# Binder design against a HEPN AbiU2-like protein

The target is a HEPN AbiU2-like domain-containing protein from Sphingomonadaceae.

Target sequence: MIELTPENIQHIRTNELPKRQSEMFHDVGYFITWYSVAELGITALLAVASGSRDLIKFDILCGGMDCRVKIERLRKCVNATSKIGKNLDARLKYMDEKARPIRNRLAHSSLTHAESGPQRYYASSIASLPWKELGMDNPAPSNPPITIMPEQLLGWGTWFNHFYMDLSQAFNLAIATGEFEIKNPTTKVPSANRANNPARVARAKRNKPSQKYQQ

Starting minibinder: MSKEIDSPKLLSLFFVVNFQAQLAVETGDFEGALKIFESFKERAETANLKELAEVGIESVKYQRREFLGED

The predicted pose of the binder on its target:
């Protein structure tokens, strides 16, 4: 078992690493951090959509699902006919199609950086490693490394800031209206969802004299 | 001055805050929901986190007005 001493940890964390390698570590860590926070928010919102009243229990049972599965299931619950629901659905689709592949590539590849010139990162699978430099024949079809620009990783922070606002609005809708309904209109009953929302039911009981809609 | 970096811990907690506030509103505990969002807002270190909290606060205030029949 390798033991990490305070000295070893300090060495890894200091600026003793080559500048380009330190930049790669930072940019990857930045992207992964924000992606993971967004996934946690998706998990919490999926708990709301499922009618869960115990976020910890939901997280134990379902929080470990693949992010793709969480997004797919949440999108099936979102009412894409409303402006907020449509925007959330589009944001979830965009994250699934654009951010998740980057996250998966970063997690499952050998990462390297450009040795000179404009900075860029390369994500290599086994098949895209430079076998030929060691005199070996690569039996796989040509499979070049995936190029990832630092700006892609850093720019996602701005995108996630907007996404967090969209998630907040979706929580507000869940509180106010029960907008997390099955997308299939033939199985959706908006009034039944309103009847099952305790705040809406209590409001209906208090406001059933017809004054509510004029004021 | 550069834009401040959002706290991953506070953003993660915000989703818990949202969930707990939703439960509180469903049981009619609007003041509890407001306290949760207001406590988060006091700890928020960036304009983005403060805005997230403010959206939550306004949502709870709206739900309280609807629940109580206020204008």
């Amino acid at each position: 078992m390798i033991e990490l001493t305070p000295e070893n940890i300090q060495h890894i964390r200091t600026n003793e690493l080559p500048k380009r390698q330190s930049e790669m570590f930072h940019d990857v860590g930045y992207f992964i951090t924000w992606y993971s926070v967004a996934e946690l928010g998706i998990t919490a919102l999926l708990a709301v959509a499922s009618g869960s009243r115990d976020l910890i229990k939901f997280d134990i049972l379902c929080g470990g699902m693949d992010c793709r599965v969480k997004i797919e299931r949440l999108r099936k619950c979102v009412n894409a006919t409303s402006k907020i629901g449509k925007n959330l659905d589009a944001r979830l689709k965009y994250m699934d199609e654009k951010a998740r592949p980057i996250r998966n590539r970063l997690a499952h590849s050998s990462l390297t950086h450009a040795e000179s010139g404009p900075q860029r990162y390369y994500a290599s699978s086994i098949a895209s490693l430079p076998w030929k430099e060691l005199g070996m024949d690569n039996p796989a079809p040509s499979n070049p490394p995936i190029t990832i620009m630092p700006e892609q990783l850093l720019g996602w922070g701005t995108w996630f800031n907007h996404f967090y606002m969209d998630l907040s609005q979706a929580f507000n809708l869940a509180i106010a209206t029960g907008e997390f309904e099955i997308k299939n209109p033939t199985t959706k009953v908006p009034s039944a969802n309103r009847a099952n929302n305790p705040a809406r039911v209590a409001r209906a009981k208090r406001n059933k004299p017809s004054q509510k809609y004029q004021q | 001055m550069s834009k401040e970096i959002d706290s991953p811990k506070l953003l993660s907690l915000f989703f818990v805050v949202n969930f707990q506030a939703q439960l509180a509103v469903e049981t009619g505990d609007f003041e509890g929901a407001l306290k949760i969002f207001e406590s988060f807002k006091e700890r928020a270190e960036t304009a983005n986190l403060k805005e997230l909290a403010e959206v939550g606060i306004e949502s709870v205030k709206y739900q309280r007005r609807e629940f109580l029949g206020e204008d």

All structures here are computed models, so every effect on binding is a prediction and not a measurement.

Round 1. Lys3Arg/Thr27Asp changes a binder loop residue that has no lasting hold on the target and a helix 1 residue that only grazes the target's Arg53. The pair ranks better than the starting design and becomes the running best. Arg3 still finds no partner, while Asp27 forms a salt bridge with Arg53. Placing a negative charge beside that arginine is the likely benefit, though neither swap is tested alone.

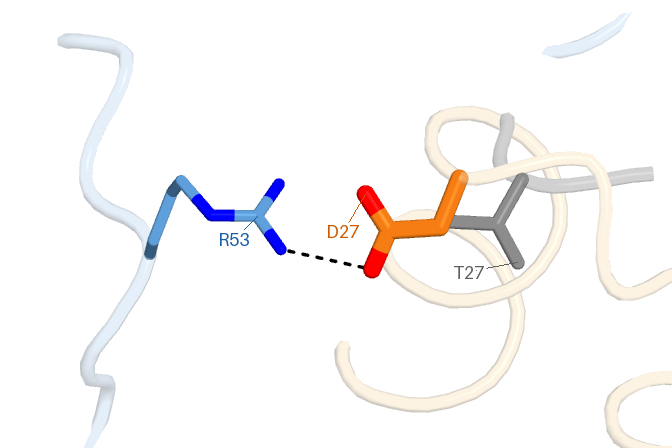
Thr27Asp beside the target's Arg53, with the old side chain in gray, the new one in orange and the target's residues in blue. Here and below, any dashes link polar atoms that lie close in one sampled model; a bond that most other predictions lack is treated as absent in the text.

Round 2. Phe19Met/Asp27Asn alters binder helix 1, where Phe19 lies against the target's Ala47, Val48, Arg53, Asp54 and Leu55, and Asp27 pairs with Arg53. The variant is a far poorer predicted binder and is dropped. It cannot be placed reliably on the target, so there are no new contacts to read. Trading a rigid ring for a flexible chain and removing the salt bridge's negative charge could each contribute.

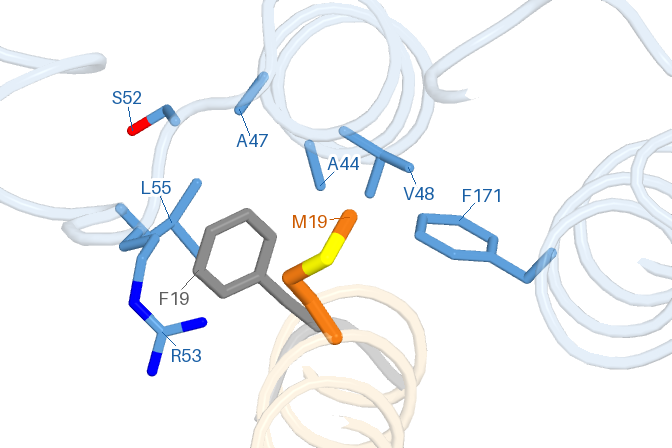
Phe19Met laid onto the earlier design's pose, with the target's Ala47, Val48, Arg53 and Leu55.

Round 3. In Leu13Glu/Phe15Met/Glu66Lys, only the binder's Phe15, in helix 1, starts with steady contacts, resting on the target's Leu40, Gly41, Tyr164 and Leu167. The new design ranks far better, and all three swaps carry forward. Met15 keeps Leu40, Gly41 and Tyr164, gives up Leu167 and adds Val37 and Ala44, while Glu13 and Lys66 stay clear of the target. The binder repositions, and its Asn18 leaves the target's Phe171. Its N-terminal loop also engages: Arg3 meets the target's His162 and forms a salt bridge with Asp166, and the Glu4 backbone hydrogen-bonds to His162. A pliable methionine may seat the helix in a way that lets the loop dock, but this round cannot separate the swaps.

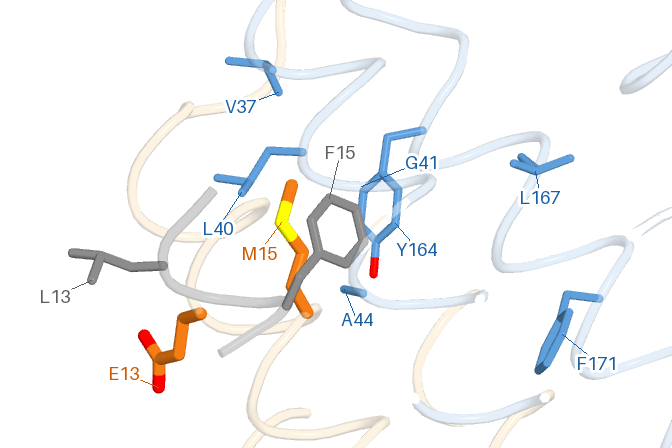
Phe15Met and Leu13Glu, with target residues including Val37, Leu40, Gly41, Ala44 and Tyr164.

Round 4. Leu11Ser/Ser59Gln/Lys61His touches two binder helices. Leu11 in helix 1 contacts the target's Tyr164 and Met165. In helix 3, Ser59 sits against the target's Asn172, Ile175 and Ala176, and Lys61 has no regular partner. This combination is expected to be a much weaker binder and is set aside. Ser11 reaches Trp34 and makes a backbone hydrogen bond with Tyr164 but loses Met165, Gln59 retains only Asn172, and His61 remains unengaged. In the altered pose, the binder's Asp6 gains a hydrogen bond to the target's Asn161, but Arg3 and Glu4 lose their hold. Less nonpolar bulk at 11 and crowding at 59 are both plausible causes.

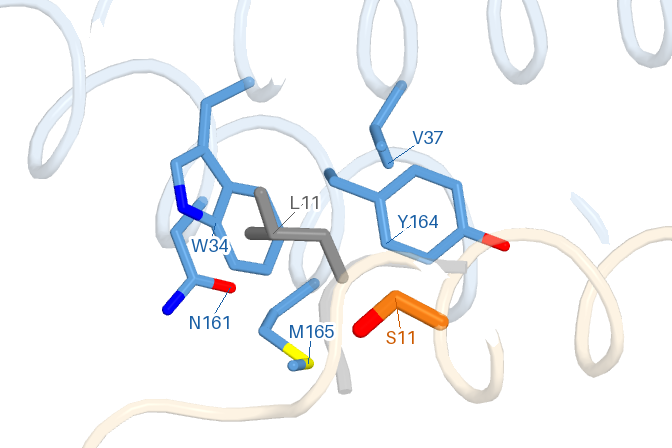
Leu11Ser with the target's Trp34, Val37, Asn161, Tyr164 and Met165.

Round 5. Glu4Gly/Phe19Thr replaces the binder loop residue whose backbone bonds to the target's His162, along with the ring that spans the target's Ala47, Val48 and Ser52 through Leu55. It ranks far worse, leaving the running best unchanged. The modeling gives no trustworthy arrangement of the complex. Threonine is probably too short to cover the ring's patch, and glycine may make the loop floppier.

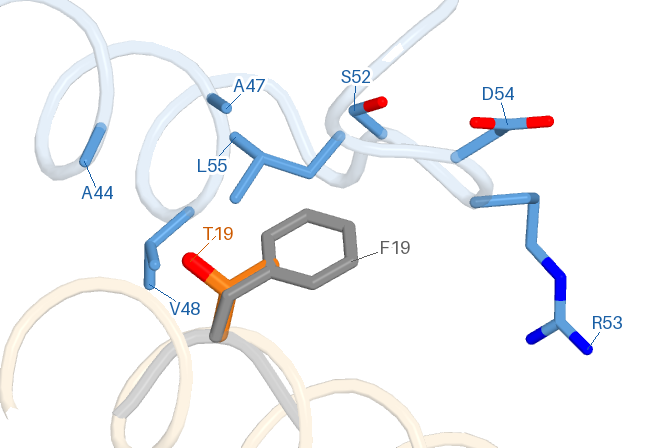
Phe19Thr laid onto the earlier design's pose, with target residues including Ala47, Val48 and Ser52 through Leu55.

Round 6. Phe19Leu is a single swap of the same binder ring, which covers the target's Ala47, Val48 and Ser52 through Leu55. The result is a far poorer predicted binder, so Phe19 stays. Leu19 reaches only Val48 and Leu55. Nonpolar character alone is evidently insufficient here, and the broad, flat ring seems necessary to extend across the target's loop.

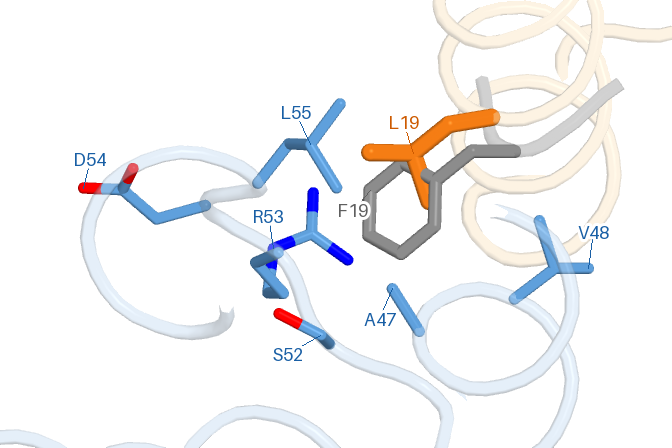
Phe19Leu with the target's Ala47, Val48 and Ser52 through Leu55.

Round 7. Leu11Ile moves the branch point of the binder side chain that contacts the target's Tyr164 and Met165. It ranks better and takes over as the running best. Ile11 keeps the same partners, and the differences appear elsewhere. The binder's Leu49 meets the target's Met165 as its Asn48 lets go, and its Lys66 forms a salt bridge with the target's Glu181. The binder's Ile5 and Tyr62 lose the target's Trp34 and Thr177, respectively. A subtly better nonpolar fit is possible, but the local contacts do not explain the gain.

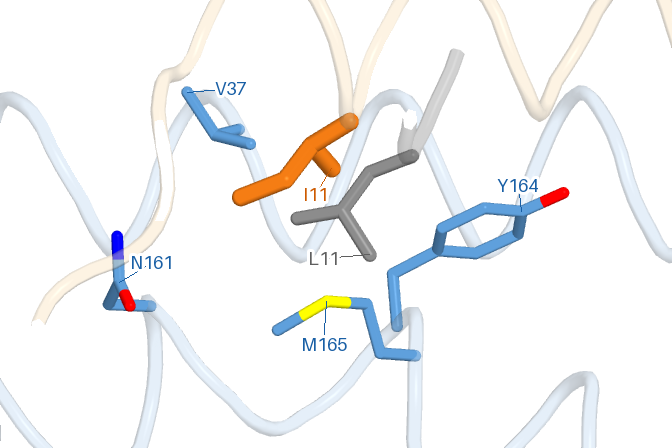
Leu11Ile with the target's Val37, Asn161, Tyr164 and Met165.

Round 8. Phe14Leu removes a ring in binder helix 1 that leans on the target's Tyr164. The variant is expected to be a far weaker binder and is not kept. Leu14 merely brushes Tyr164 and Ser168, and the binder moves. Its Ile11 picks up the target's Trp34 and Val37, and its Asn18 bonds to Ser168. Meanwhile, its N-terminal loop loses the links to the target's Asp166, His162 (through Glu4) and Thr158. The contact between the two aromatic residues probably helps hold the helix where the loop can engage.

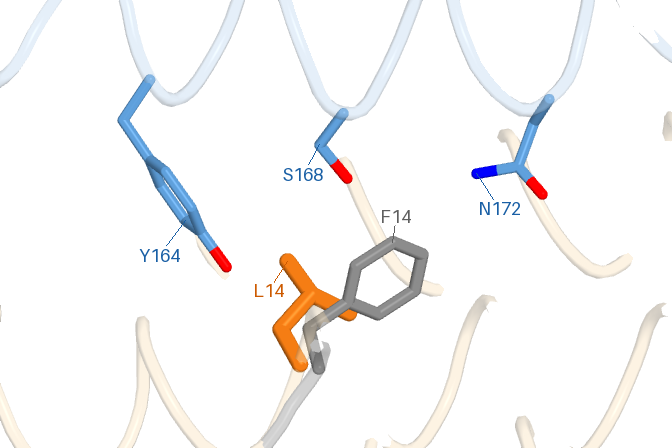
Phe14Leu with the target's Tyr164, Ser168 and Asn172.

Round 9. Met15Phe restores the binder's original residue where methionine touches the target's Leu40, Gly41, Ala44 and Tyr164. The reversal ranks far worse, and Met15 is retained. Phe15 misses Ala44, and the binder settles differently, with Ile11 against the target's Trp34 and Val37. The binder's loop loses its backbone bonds to the target's His162 and Asn161 and its contact with Thr158. Because this swap stands alone, it supports a real role for Met15 in round 3. A slender, flexible chain appears to fit this site better than a rigid ring.

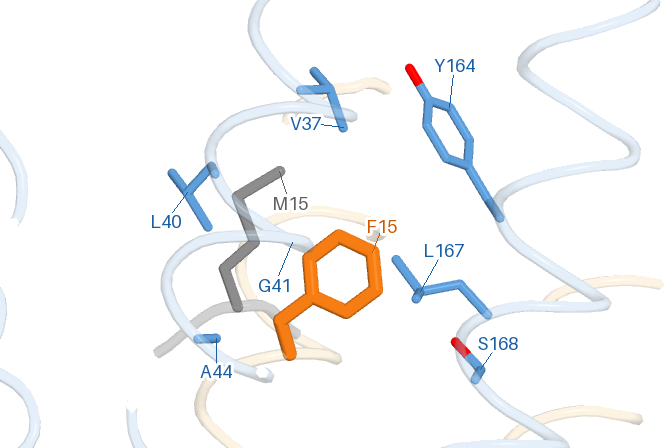
Met15Phe with target residues including Leu40, Gly41, Ala44 and Tyr164.

Round 10. Asn18Leu puts a nonpolar residue of similar size in binder helix 1, where asparagine hydrogen-bonds to the target's Asn172. This makes a much poorer predicted binder, and the running best stands. Leu18 rests on the target's Ser168 and Phe171 but cannot make the side-chain hydrogen bond. As the binder slides, its Asp6 and Pro8 find the target's Tyr164 and Thr33, while its loop gives up Asp166, the backbone bond to His162, and Thr158. The asparagine pairing likely sets the helix position more precisely than nonpolar contact can.

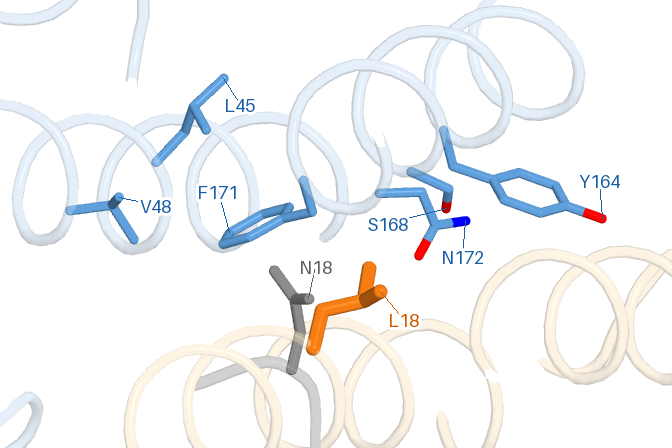
Asn18Leu with target residues including Ser168, Phe171 and Asn172.

Round 11. Pro8Phe/Gln22Leu edits binder helix 1 twice. Pro8 touches the target's Trp34, while Gln22 contacts the target's Val48 and Ile182 and hydrogen-bonds to Asn172. The pair ranks far worse and is discarded. Phe8 lies against Thr33 and Val37 instead, and Leu22 meets Val48, Phe171 and Ile175 without the hydrogen bond. The binder is displaced, bringing its Ile5 and Ile11 onto Trp34 and breaking the same loop contacts as in round 10. Either the added bulk at 8 or the lost polar group at 22 could be responsible.

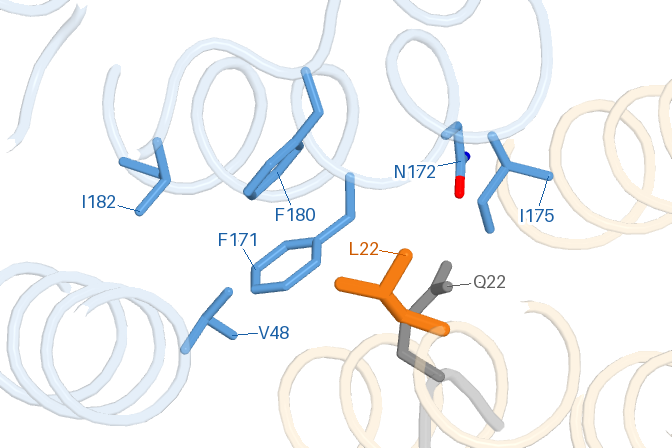
Gln22Leu with target residues including Val48, Phe171, Asn172, Ile175 and Ile182.

Round 12. Arg3Leu/Leu23Phe/Ser59Pro spans the binder's loop and helices 1 and 3. Arg3 engages the target's His162 and Asp166, Leu23 lies along its Arg53, and Ser59 contacts its Asn172 and Ile175. A far weaker binder is expected from these swaps, so none is kept. Leu3 has no stable contact, Phe23 spreads over Val48 and Gly51 through Arg53, and Pro59 keeps only Asn172. The binding position changes too, taking the binder's Asp6 and Ile11 off the target's Met165. The lost salt bridge and a proline within a helix are both likely liabilities, and the wider contact of Phe23 cannot be judged separately.

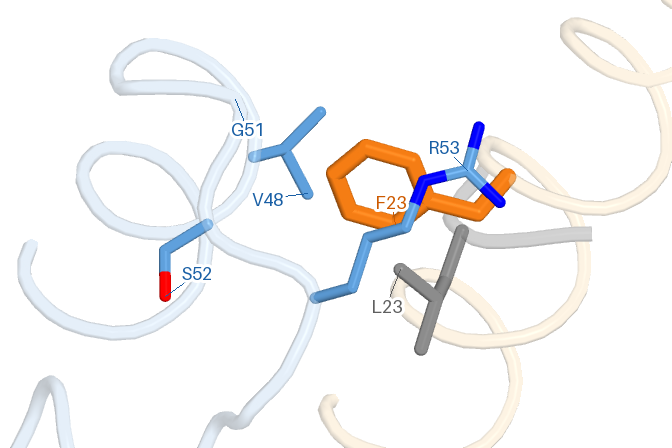
Leu23Phe with the target's Val48, Gly51, Ser52 and Arg53.

Round 13. Asp6Val/Glu26Asp changes two acidic binder residues. Asp6, in the loop, touches the target's Met165 and bonds through its backbone to Asn161, and Glu26, in helix 1, forms a salt bridge with the target's Arg53. The design is a better predicted binder and becomes the running best. Val6 preserves both interactions, whereas the shorter Asp26 only skims Arg53 and Thr187. The binder's Ile5 regains the target's Trp34, and its Leu52 leaves the target's Ser168. Valine may suit the nonpolar Met165 better than aspartate does, and Asp27 may make the bridge from position 26 dispensable, but neither idea is tested alone.

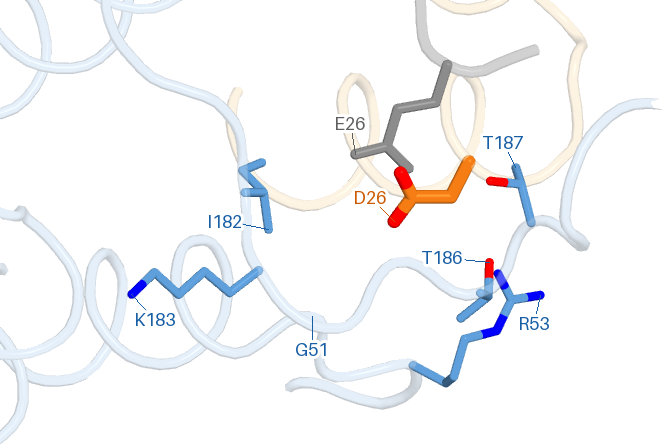
Glu26Asp with target residues including Arg53 and Thr187.

Round 14. Phe67Tyr adds a hydroxyl to a ring in binder helix 3 that makes only glancing contact with the target's Arg194. It ranks about the same, and Phe67 remains. Tyr67 rests on the target's Val189, while the binder's Ile11 loses the target's Met165. This position seems peripheral enough to accept either ring.

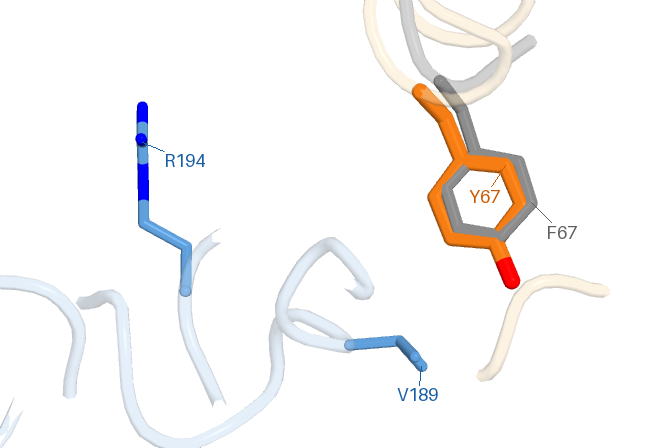
Phe67Tyr with the target's Val189 and Arg194.

Round 15. Met15Gly/Glu51Met removes the binder side chain seated among the target's Leu40, Gly41, Ala44 and Tyr164, and replaces a helix 3 glutamate that hydrogen-bonds to the target's Gln169. The variant ranks far worse and is abandoned. No dependable binding position emerges. Glycine would leave a gap in the interface and could destabilize helix 1, although losing the bond to Gln169 may also matter.

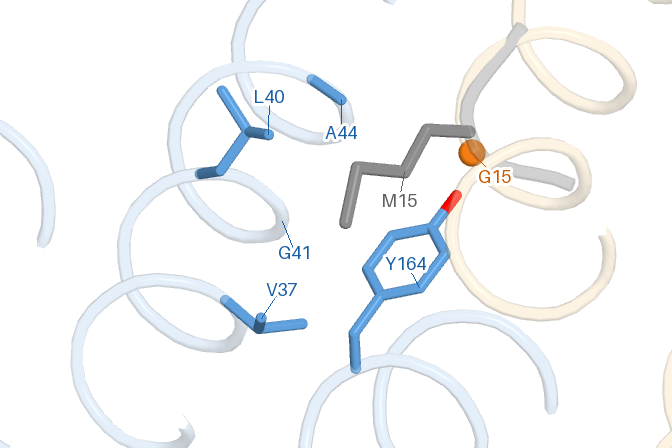
Met15Gly laid onto the earlier design's pose, with the target's Val37, Leu40, Gly41, Ala44 and Tyr164.

Round 16. Phe19His/Leu52Met changes the binder ring covering the target's Ala47, Val48 and Ser52 through Leu55, plus a helix 3 leucine against the target's Met165 and Gln169. It is a poorer predicted binder, so the running best holds. His19 keeps Ala47, Val48, Asp54 and Leu55 and hydrogen-bonds to the backbone of the target's Ser52, but loses Arg53. The binder's Met52 keeps only Met165, and the pose adjusts. The setback is milder than with the other replacements at 19, which suggests that a smaller, polar ring partly stands in for phenylalanine. The share due to Leu52Met is unknown.

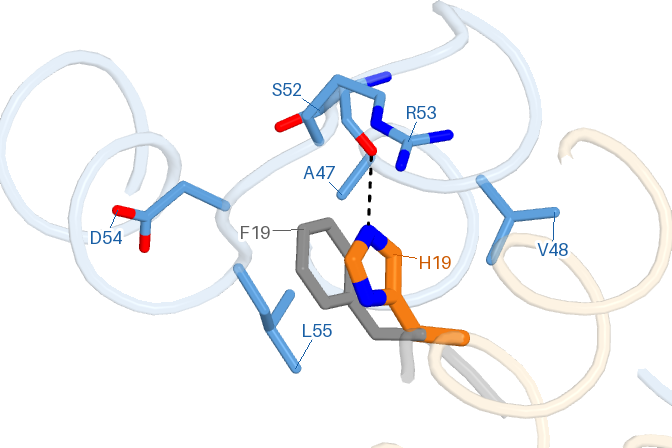
Phe19His with the target's Ala47, Val48 and Ser52 through Leu55.

The best design overall comes from round 13 and carries Lys3Arg/Asp6Val/Leu11Ile/Leu13Glu/Phe15Met/Glu26Asp/Thr27Asp/Glu66Lys. It ranks far better than the start, and its interface is predicted with confidence.

Final sequence: MSREIVSPKLISEFMVVNFQAQLAVDDGDFEGALKIFESFKERAETANLKELAEVGIESVKYQRRKFLGED

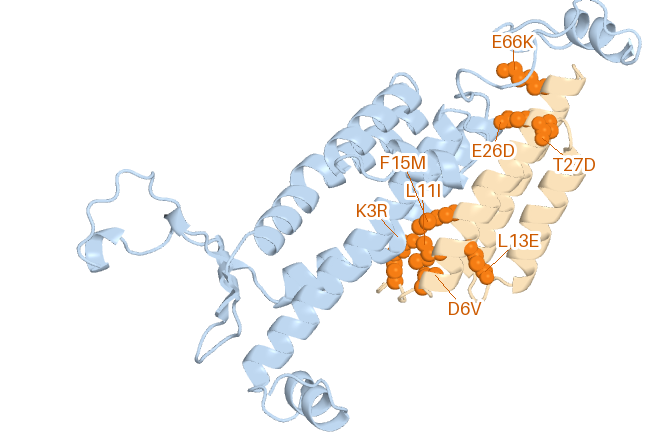
The whole final complex, with the target in pale blue, the binder in pale orange and side chains that differ from the start as orange spheres.

The predictions favor a binder whose helix 1 matches the target closely in shape, and single swaps give the clearest evidence. Binder position 19 prefers phenylalanine across the target's Ala47, Val48 and Ser52 through Leu55. Position 15 prefers flexible methionine among the target's Leu40, Gly41, Ala44 and Tyr164. Position 14 favors an aromatic ring against the target's Tyr164, position 11 isoleucine near its Met165, and position 18 asparagine bonded to its Asn172.

Support for the surrounding contacts is less direct. The favored models anchor the binder's N-terminal loop, with Arg3 at the target's Asp166, backbone bonds to its His162 and Asn161, and nonpolar Ile5 and Val6 against its Trp34 and Met165. They also pair the binder's Asp27, Glu51 and Lys66 with the target's Arg53, Gln169 and Glu181, respectively, and keep a small serine at binder position 59.

The predictions argue against non-aromatic replacements at binder positions 14 and 19, a rigid ring or glycine at 15, and trading the hydrogen bond at 18 for nonpolar contact. New contacts deserve caution when they come with a displaced binder, since many of the poorest predicted binders gain some while losing their hold through the N-terminal loop.